# A nanobody at the glutamate loop of YrbB

One glutamate stands out on Protein YrbB from Gammaproteobacteria. It sits in a loop just past a helix, and our starting nanobody gathers much of its CDR2 around it. Every structure and binding outcome here comes from prediction, not from experiment.

Target sequence: MSDLFSIQFDKDAQLFRVSGELTLESASAVMAETETLFDTKSELDIDLAGVSRADSASLALLITWMRQAKQSEKTISFRNLPNQMRAIAGASGLDEFLPIQ

Starting nanobody: QVQLQESGGGLVQPGGSLRLSCAASGFTFSKEYMYWVRQAPEKGLEWVSTISGRSGNTYYKESVKGRFTVSRDNAKNTLYLQMNSLKPEDAAQYYCATLIFRDGALAGAYRGQGTQVTVSS

Modelled complex:
Amino acid sequence: MSDLFSIQFDKDAQLFRVSGELTLESASAVMAETETLFDTKSELDIDLAGVSRADSASLALLITWMRQAKQSEKTISFRNLPNQMRAIAGASGLDEFLPIQ
Amino acid sequence: QVQLQESGGGLVQPGGSLRLSCAASGFTFSKEYMYWVRQAPEKGLEWVSTISGRSGNTYYKESVKGRFTVSRDNAKNTLYLQMNSLKPEDAAQYYCATLIFRDGALAGAYRGQGTQVTVSS
């Protein structure tokens, strides 16, 4: 596990809470941790309120999660995108395709 | 070439219903997740609903849950959105959309030209 981020399932809220950094530096570790974390849920609701730093790798990570959800016939949505992540998505022309609650 | 064409929009009173359709071509429709998104005047695009390919699993923005139903007919390559109990805040241009992945990467992101839904008394 990396010191740069945390991802935990909140049973009461039924959300995966993400905190810390979603950056080029942390992306490999985030992908490794989430590889199995999502396995037991068919509806993935990802809360990003705790993300403190983001760069273009954070957008690539969201797209990767969408691809993985598709491969397993799961649904996915995102909440509380930090302004930095929204700006990155907008600059890439992909903000309109993200399922944002 | 991916093509998406929405239809079925119109003018309804509050509490009314409409059914939108999206005709799809140029990709294997039954394998792809489909999305409904909408845009009200001078607002950004807002995700409305998702439906998975084979299983038909659905997910909705909270504000439309219980009123809207997404469905698909994979034999006709058509996506549907049944909108019941329409409210003035549902008035928007509605689009269907898809993301296509190839070899583990995003190959393209597509949406149609949209269909207008107007809700007024």

Numbering runs sequentially along each chain, without an antibody numbering scheme, and that glutamate is the target's Glu73. Beside it, the binder's CDR1 meets the target's Lys70, while CDR3 covers a helical surface that includes the target's Ile63, Met66 and Phe97. Framework residues reach the target's C-terminal tail.

Every mutation is in the nanobody. Each design is made from, and compared with, the best one so far, called the parent.

## The CDR loops and the helical surface

Q: Does the pair p.Arg54Glu and p.Leu99Met damage binding to YrbB?

A: It does; predicted binding suffers badly. In the parent, CDR2's Arg54 forms a salt bridge with the target's Glu73, and CDR3's Leu99 rests against the target's Met66 and Phe97. The mutant cannot be placed reliably on the target. Repulsion between the two glutamates is a plausible cause, but neither mutation is tested alone.

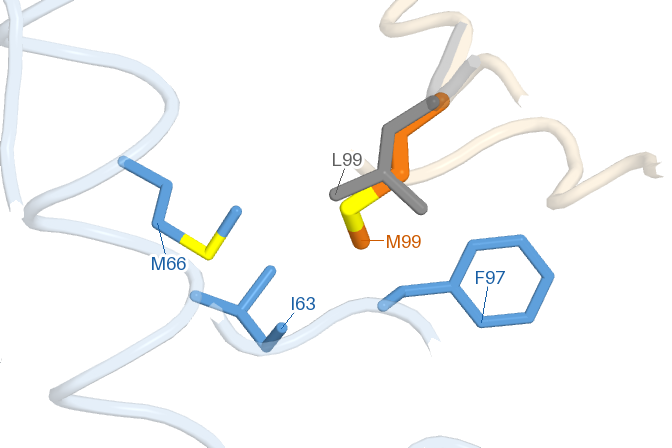
The p.Leu99Met mutation near the target's Ile63, Met66 and Phe97, with the old side chain gray, the new one orange and target residues blue. The close-ups each come from a single predicted structure, whose polar contacts are dashed; the description keeps to bonds found in a majority of the models.

Q: Suppose p.Ala109Val is introduced. What happens to binding?

A: Predicted binding decreases. Ala109 in CDR3 lays its methyl group against the target's Phe97, and with valine no dependable complex emerges. Valine branches right next to the backbone, so its shape may be awkward here even though it is hydrophobic.

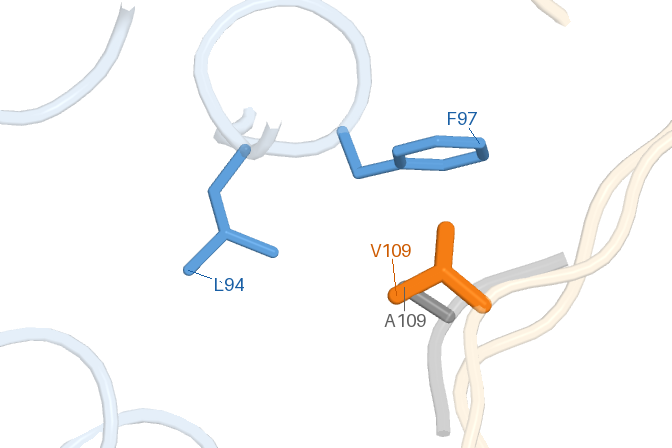
The p.Ala109Val mutation beside the target's Leu94 and Phe97.

Q: Might p.Tyr33Asn make this a weaker binder?

A: Yes, a weaker binder in the prediction. Tyr33 in CDR1 lies along the target's Lys70, Glu73 and Lys74 and hydrogen-bonds to the target backbone at Ala69 and Lys74. The asparagine design has no convincing bound arrangement. Asparagine can hydrogen-bond too, but it probably lacks the reach and broad surface of the ring.

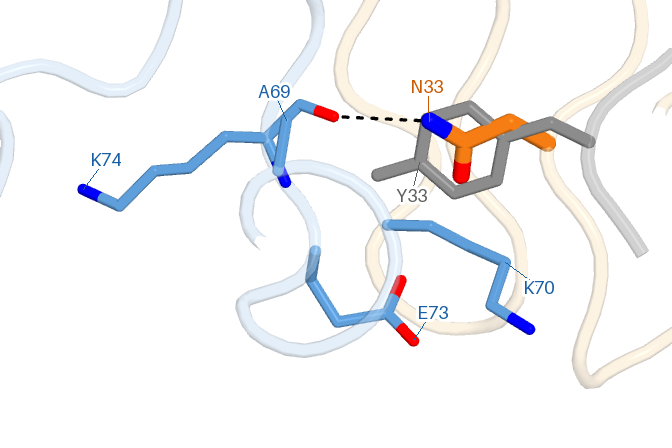
The p.Tyr33Asn mutation with the target's Ala69, Lys70, Glu73 and Lys74.

Q: How does a design with p.Thr50Arg and p.Phe101Asp fare against the parent?

A: It is predicted to fare far worse. CDR2's Thr50 only grazes the target's Pro99, whereas CDR3's Phe101 leans on the target's Ile63 and Arg67. The mutant's position is too uncertain to read contacts from. Aspartate might look like a partner for that arginine, but it gives up a hydrophobic ring, and the binder's new Arg50 may crowd its surroundings. Either could be responsible.

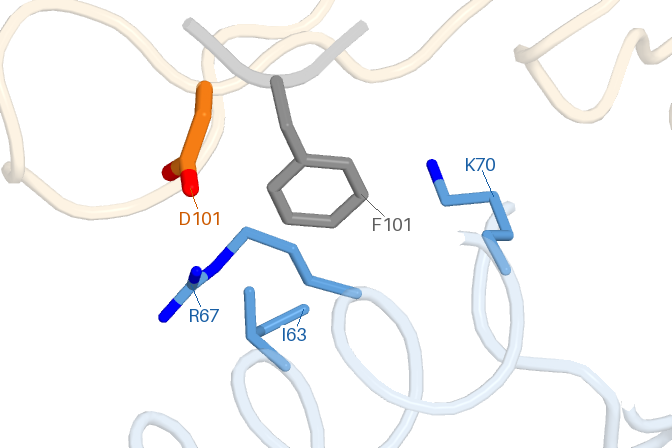
The p.Phe101Asp mutation with the target's Ile63, Arg67 and Lys70.

Q: Do p.Ala97Val and p.Tyr110Trp together harm binding?

A: They do; modelled binding suffers greatly. Both CDR3 positions are near the target's Phe97, which Ala97 contacts directly and Tyr110 only brushes. Enlarging both leaves no trustworthy complex. Crowding is a reasonable guess, though the blame cannot be divided between them.

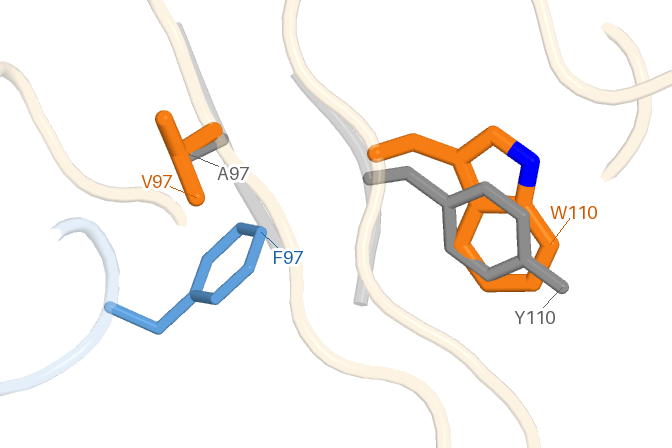
The p.Ala97Val and p.Tyr110Trp mutations around the target's Phe97.

## Around the target's Glu73 and Lys74

Q: What happens to binding if p.Ser52Glu goes in?

A: Predicted binding decreases sharply. Ser52 in CDR2 hydrogen-bonds to the target's Glu73, and the mutant finds no clear binding position. Glutamate replaces a hydrogen-bond donor with a negative charge, which the target's carboxylate would likely repel.

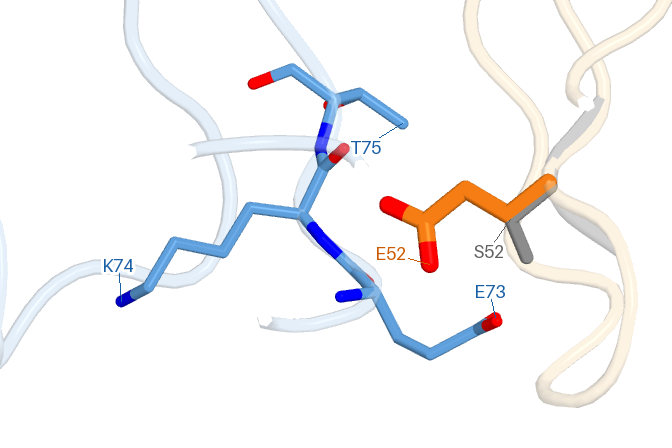
The p.Ser52Glu variant laid onto the parent's pose, with the target's Glu73, Lys74 and Thr75.

Q: Would p.Tyr33Trp make the nanobody a weaker binder?

A: Yes, a much weaker one, as computed. Tryptophan keeps an aromatic surface to offer the target's Lys70, Glu73 and Lys74, yet no reliable complex results. It is wider than tyrosine and has no hydroxyl, so it probably cannot reproduce the hydrogen bonds to the target backbone.

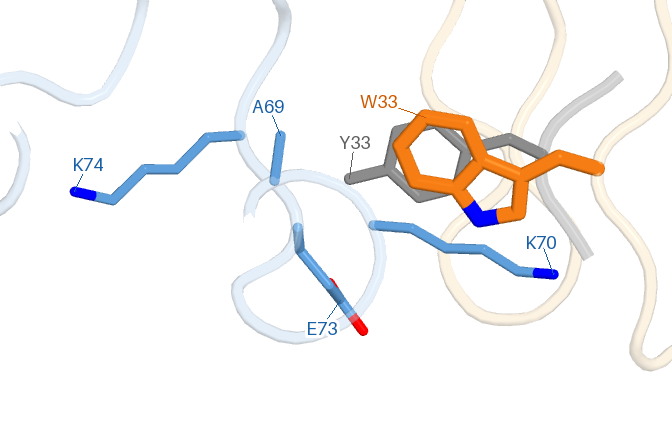
The p.Tyr33Trp mutation beside the target's Ala69, Lys70, Glu73 and Lys74.

Q: How does p.Tyr33Glu compare with the parent?

A: It fares far worse in the model. The target's Lys70 and Lys74 might seem to invite an acid, but this design cannot be positioned with any certainty. Glutamate loses the ring, cannot donate hydrogen bonds to backbone carbonyls and would sit near the target's Glu73. Those costs plausibly outweigh any attraction to the lysines.

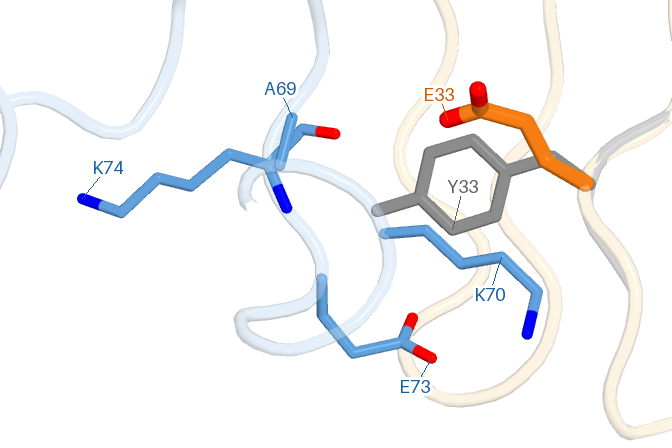
The p.Tyr33Glu variant laid onto the parent's pose, with the target's Ala69, Lys70, Glu73 and Lys74.

## CDR3 against the helices

Q: Does p.Phe101Trp damage binding?

A: It doesn't; predicted binding improves. Trp101 keeps phenylalanine's contacts with the target's Ile63 and Arg67 and extends to its Lys70. The backbone of the binder's Lys31 also gains a hydrogen bond to that lysine. Arginine and lysine have long hydrocarbon stems beneath their charges, and the larger ring seems to cover them better. This design becomes the parent.

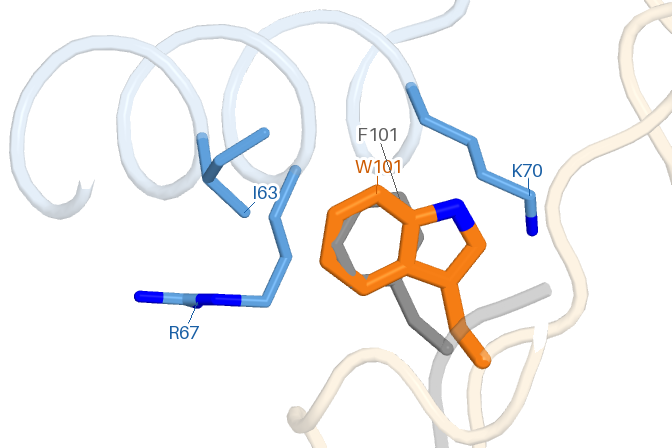
The p.Phe101Trp mutation with the target's Ile63, Arg67 and Lys70.

Q: Now p.Ala97Leu is introduced. What happens to binding?

A: Computed binding decreases steeply. The binder's Ala97 sits against the target's Phe97, and leucine leaves the complex poorly defined. This position lies at the base of CDR3, where there may be little spare room. That reading also fits the earlier double mutant with valine here.

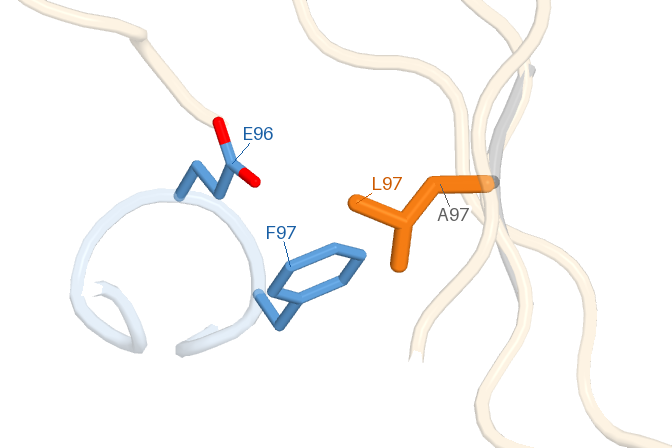
The p.Ala97Leu variant laid onto the parent's pose, with the target's Glu96 and Phe97.

## CDR2 and the glutamate

Q: Is the nanobody a weaker binder with p.Gly53Ser?

A: Not weaker; predicted to be stronger, in fact. Gly53 hardly meets the target's Glu73, while serine hydrogen-bonds to it through both backbone and side chain. A carboxylate can accept hydrogen bonds from several directions, and a small hydroxyl appears to fill an opening. The mutation is carried forward alongside Trp101.

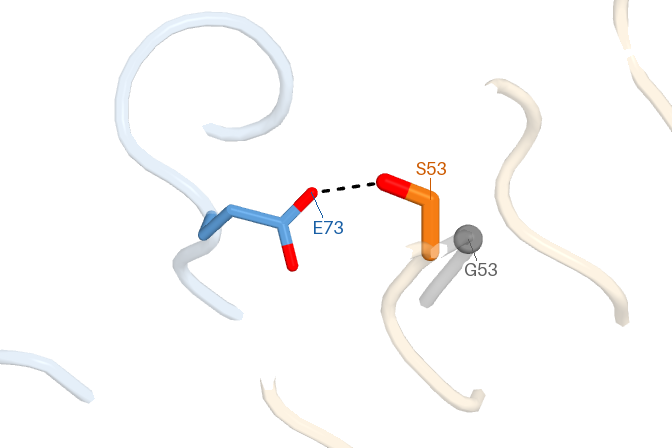
The p.Gly53Ser mutation next to the target's Glu73.

Q: How does p.Ser52Thr fare against this parent?

A: It is predicted to fare better. Threonine hydrogen-bonds to the target's Glu73 and rests against it, just as serine does, while the binder's Tyr59 loses a contact with the target's Glu43. These contacts don't explain the gain, although the extra methyl may steady the hydroxyl. Thr52 joins the parent.

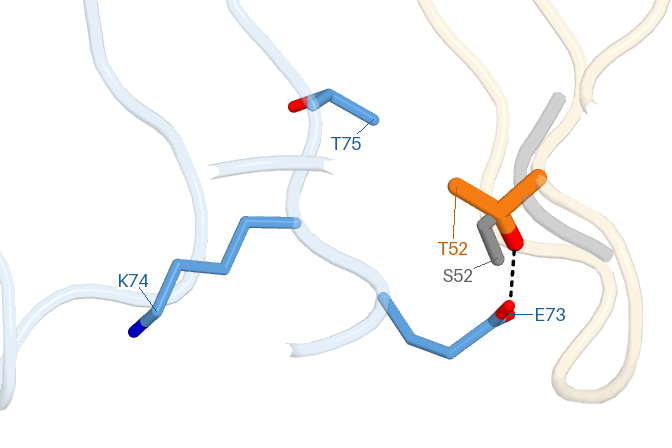
The p.Ser52Thr mutation with the target's Glu73, Lys74 and Thr75.

Q: Does p.Thr52Tyr hurt binding?

A: It does; modelled binding suffers heavily. Tyrosine spreads over the target's Glu73, Lys74 and Thr75 and hydrogen-bonds to the target backbone from Lys74 to Ile76. The binder's Arg111 also gains a contact with the target's Glu96.

However, threonine's hydrogen bond to Glu73 disappears, and the binder's Tyr33, Ser53 and Asn57 each lose an interaction with that same target residue. The bulky ring seems to disrupt a network that matters more than the new contacts.

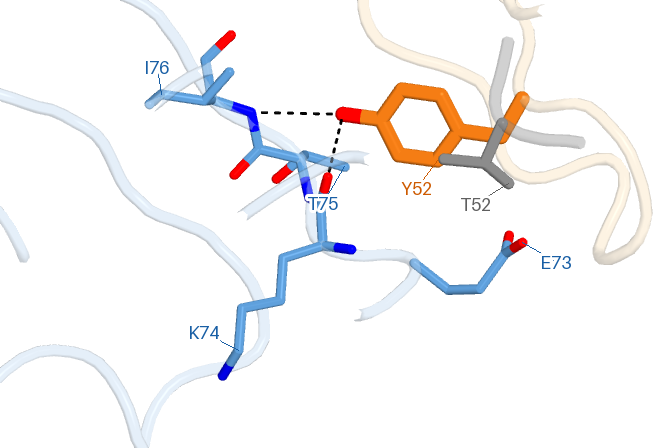
The p.Thr52Tyr mutation with the target's Glu73, Lys74, Thr75 and Ile76.

Q: What happens to binding when p.Thr52Arg and p.Gly104Tyr go in together?

A: Predicted binding decreases greatly. Arg52 lies along the target's Glu73 to Thr75 and bonds to the glutamate's backbone without forming a salt bridge. The binder's Ser53 and Arg54 lose their hydrogen bonds to Glu73. In CDR3, Tyr104 only skims the target's Arg67, to which glycine's backbone is hydrogen-bonded in the parent. New contacts from the binder's Trp47 and Tyr59 evidently don't compensate, and either mutation could drive the loss.

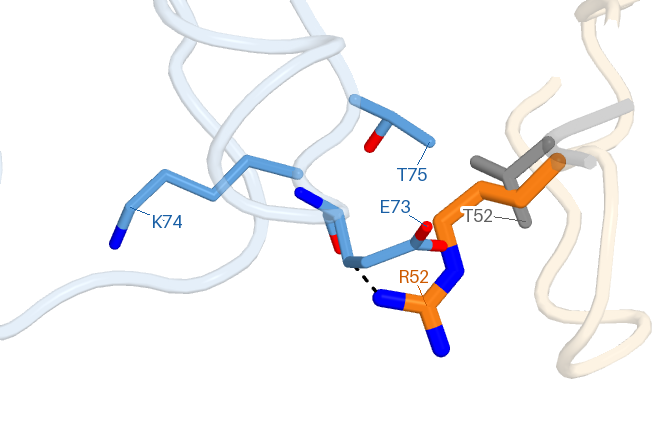
The p.Thr52Arg mutation with the target's Glu73, Lys74 and Thr75.

Q: Might p.Arg54Lys weaken the binder?

A: Not weaker, just about equivalent in the prediction. In this parent, Arg54 holds the target's Glu73 through its backbone, without the salt bridge seen at the start. Lysine keeps that bond and the positive charge and also touches the glutamate, which may be why so little changes. The parent keeps arginine.

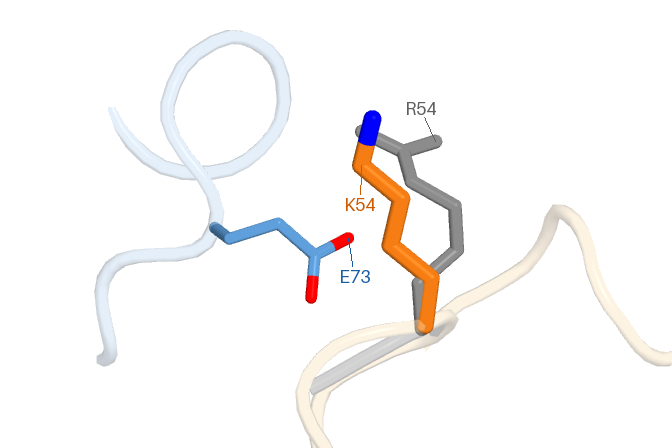
The p.Arg54Lys mutation next to the target's Glu73.

## From the glutamate loop across to the target's Phe97

Q: Briefly, how does p.Tyr33His fare against the parent?

A: It is computed to fare far worse. Tyr33 still bonds to the target backbone at Ala69 and Lys74 in the parent, whereas histidine yields no credible docking arrangement. Histidine offers both a ring and a hydrogen-bond donor, but it is shorter and probably cannot span the same distance.

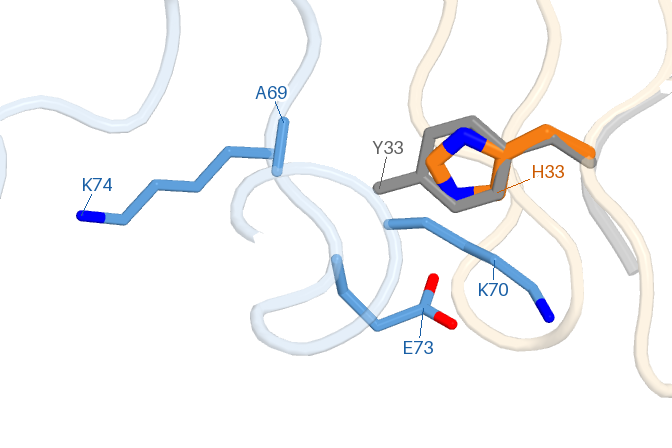
The p.Tyr33His mutation with the target's Ala69, Lys70, Glu73 and Lys74.

Q: Does combining p.Ser55Lys with p.Ala109Phe damage binding?

A: It doesn't; predicted binding improves. In CDR2, Lys55 gives up serine's side-chain hydrogen bond to the target's Glu73, but keeps the backbone bond and lies against the glutamate. In CDR3, Phe109 covers the target's Glu96 as well as Phe97. The binder's Leu106 gains contact with Phe97 as its Ala97 loses it, and its Trp47 reaches the target's Ser77.

A flat ring may fit at position 109 where branched valine does not, though neither mutation can take the credit alone. Both are carried forward.

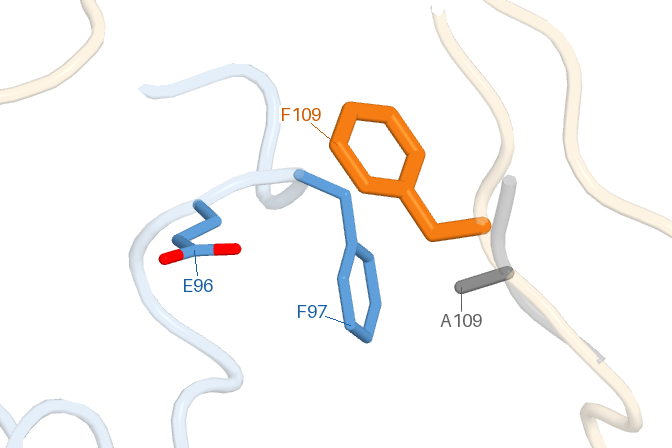
The p.Ala109Phe mutation with the target's Glu96 and Phe97.

Q: Suppose p.Leu99Phe is added. What happens to binding?

A: Modelled binding decreases. The parent's Leu99 touches the target's Phe97, and phenylalanine keeps that contact while adding the target's Met66. The contacts alone don't account for the decline; perhaps the rigid ring fits less comfortably than leucine. Leu99 stays.

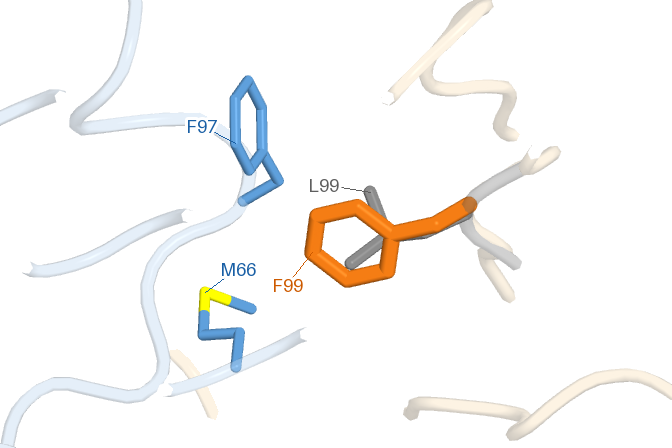
The p.Leu99Phe mutation with the target's Met66 and Phe97.

Q: On the current parent, does p.Tyr33Trp make a weaker binder?

A: Yes, a far weaker binder by prediction. Tyr33 now hydrogen-bonds to the target backbone at Glu73 as well as Ala69 and Lys74, and tryptophan again leaves the binding position unresolved. The changes elsewhere apparently do not relax the need for tyrosine's shape and hydroxyl.

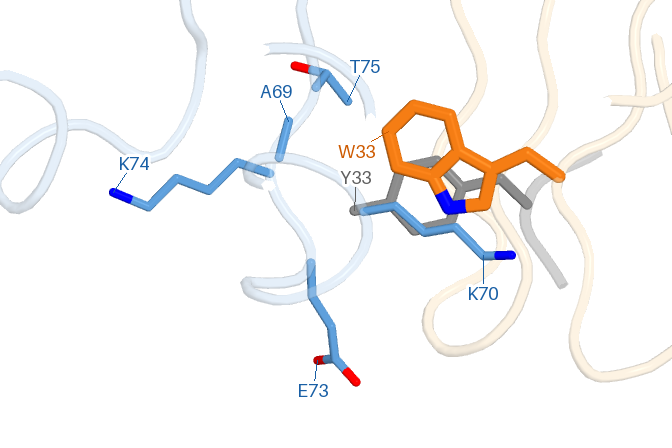
The p.Tyr33Trp mutation with the target's Ala69, Lys70, Glu73, Lys74 and Thr75.

## The whole interface

The best design carries p.Ser52Thr, p.Gly53Ser, p.Ser55Lys, p.Phe101Trp and p.Ala109Phe. It is predicted to bind far better than the starting nanobody, and its interface is modelled with confidence.

Final sequence: QVQLQESGGGLVQPGGSLRLSCAASGFTFSKEYMYWVRQAPEKGLEWVSTITSRKGNTYYKESVKGRFTVSRDNAKNTLYLQMNSLKPEDAAQYYCATLIWRDGALAGFYRGQGTQVTVSS

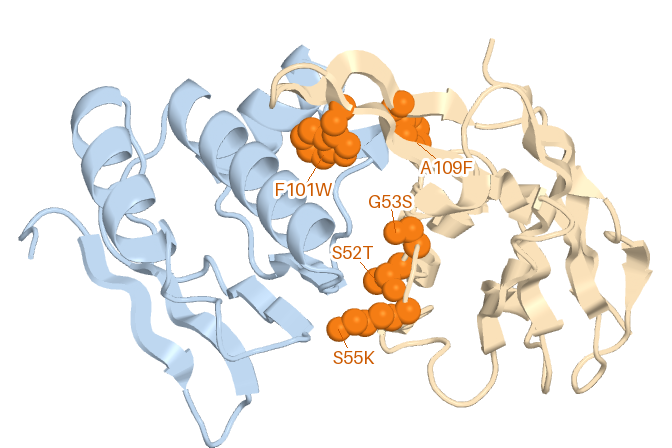
The final complex, with the target pale blue, the binder pale orange and the side chains that differ from the start as orange spheres.

Around the target's Glu73, the predictions favor a close ring of hydrogen-bond donors. Small hydroxyl side chains suit binder positions 52 and 53, with threonine and serine the best of those tried, and the backbone of residues 53 to 55 adds further bonds. Position 54 accepts arginine or lysine. Alongside, binder position 33 favors tyrosine, which both lies against the target's loop and bonds to its backbone. Asparagine, glutamate, histidine and tryptophan all fall short there.

On the helical surface, the predictions favor hydrophobic side chains matched to each position. Tryptophan at binder position 101 spans the target's Ile63, Met66, Arg67 and Lys70 in the final model. Near the target's Phe97, the preferred binder residues are a small alanine at 97, leucine at 99 and phenylalanine at 109, the last tested only together with Lys55. The framework's Trp47, Tyr60, Lys61 and Glu62 hold the target's tail, but they are never varied, so their preferences remain open.

The predictions argue against acids near the target's Glu73, bulky residues at binder positions 52 and 97, valine at 109 and replacing Tyr33. They also caution against trading the hydrogen bonds around that glutamate for extra contacts elsewhere.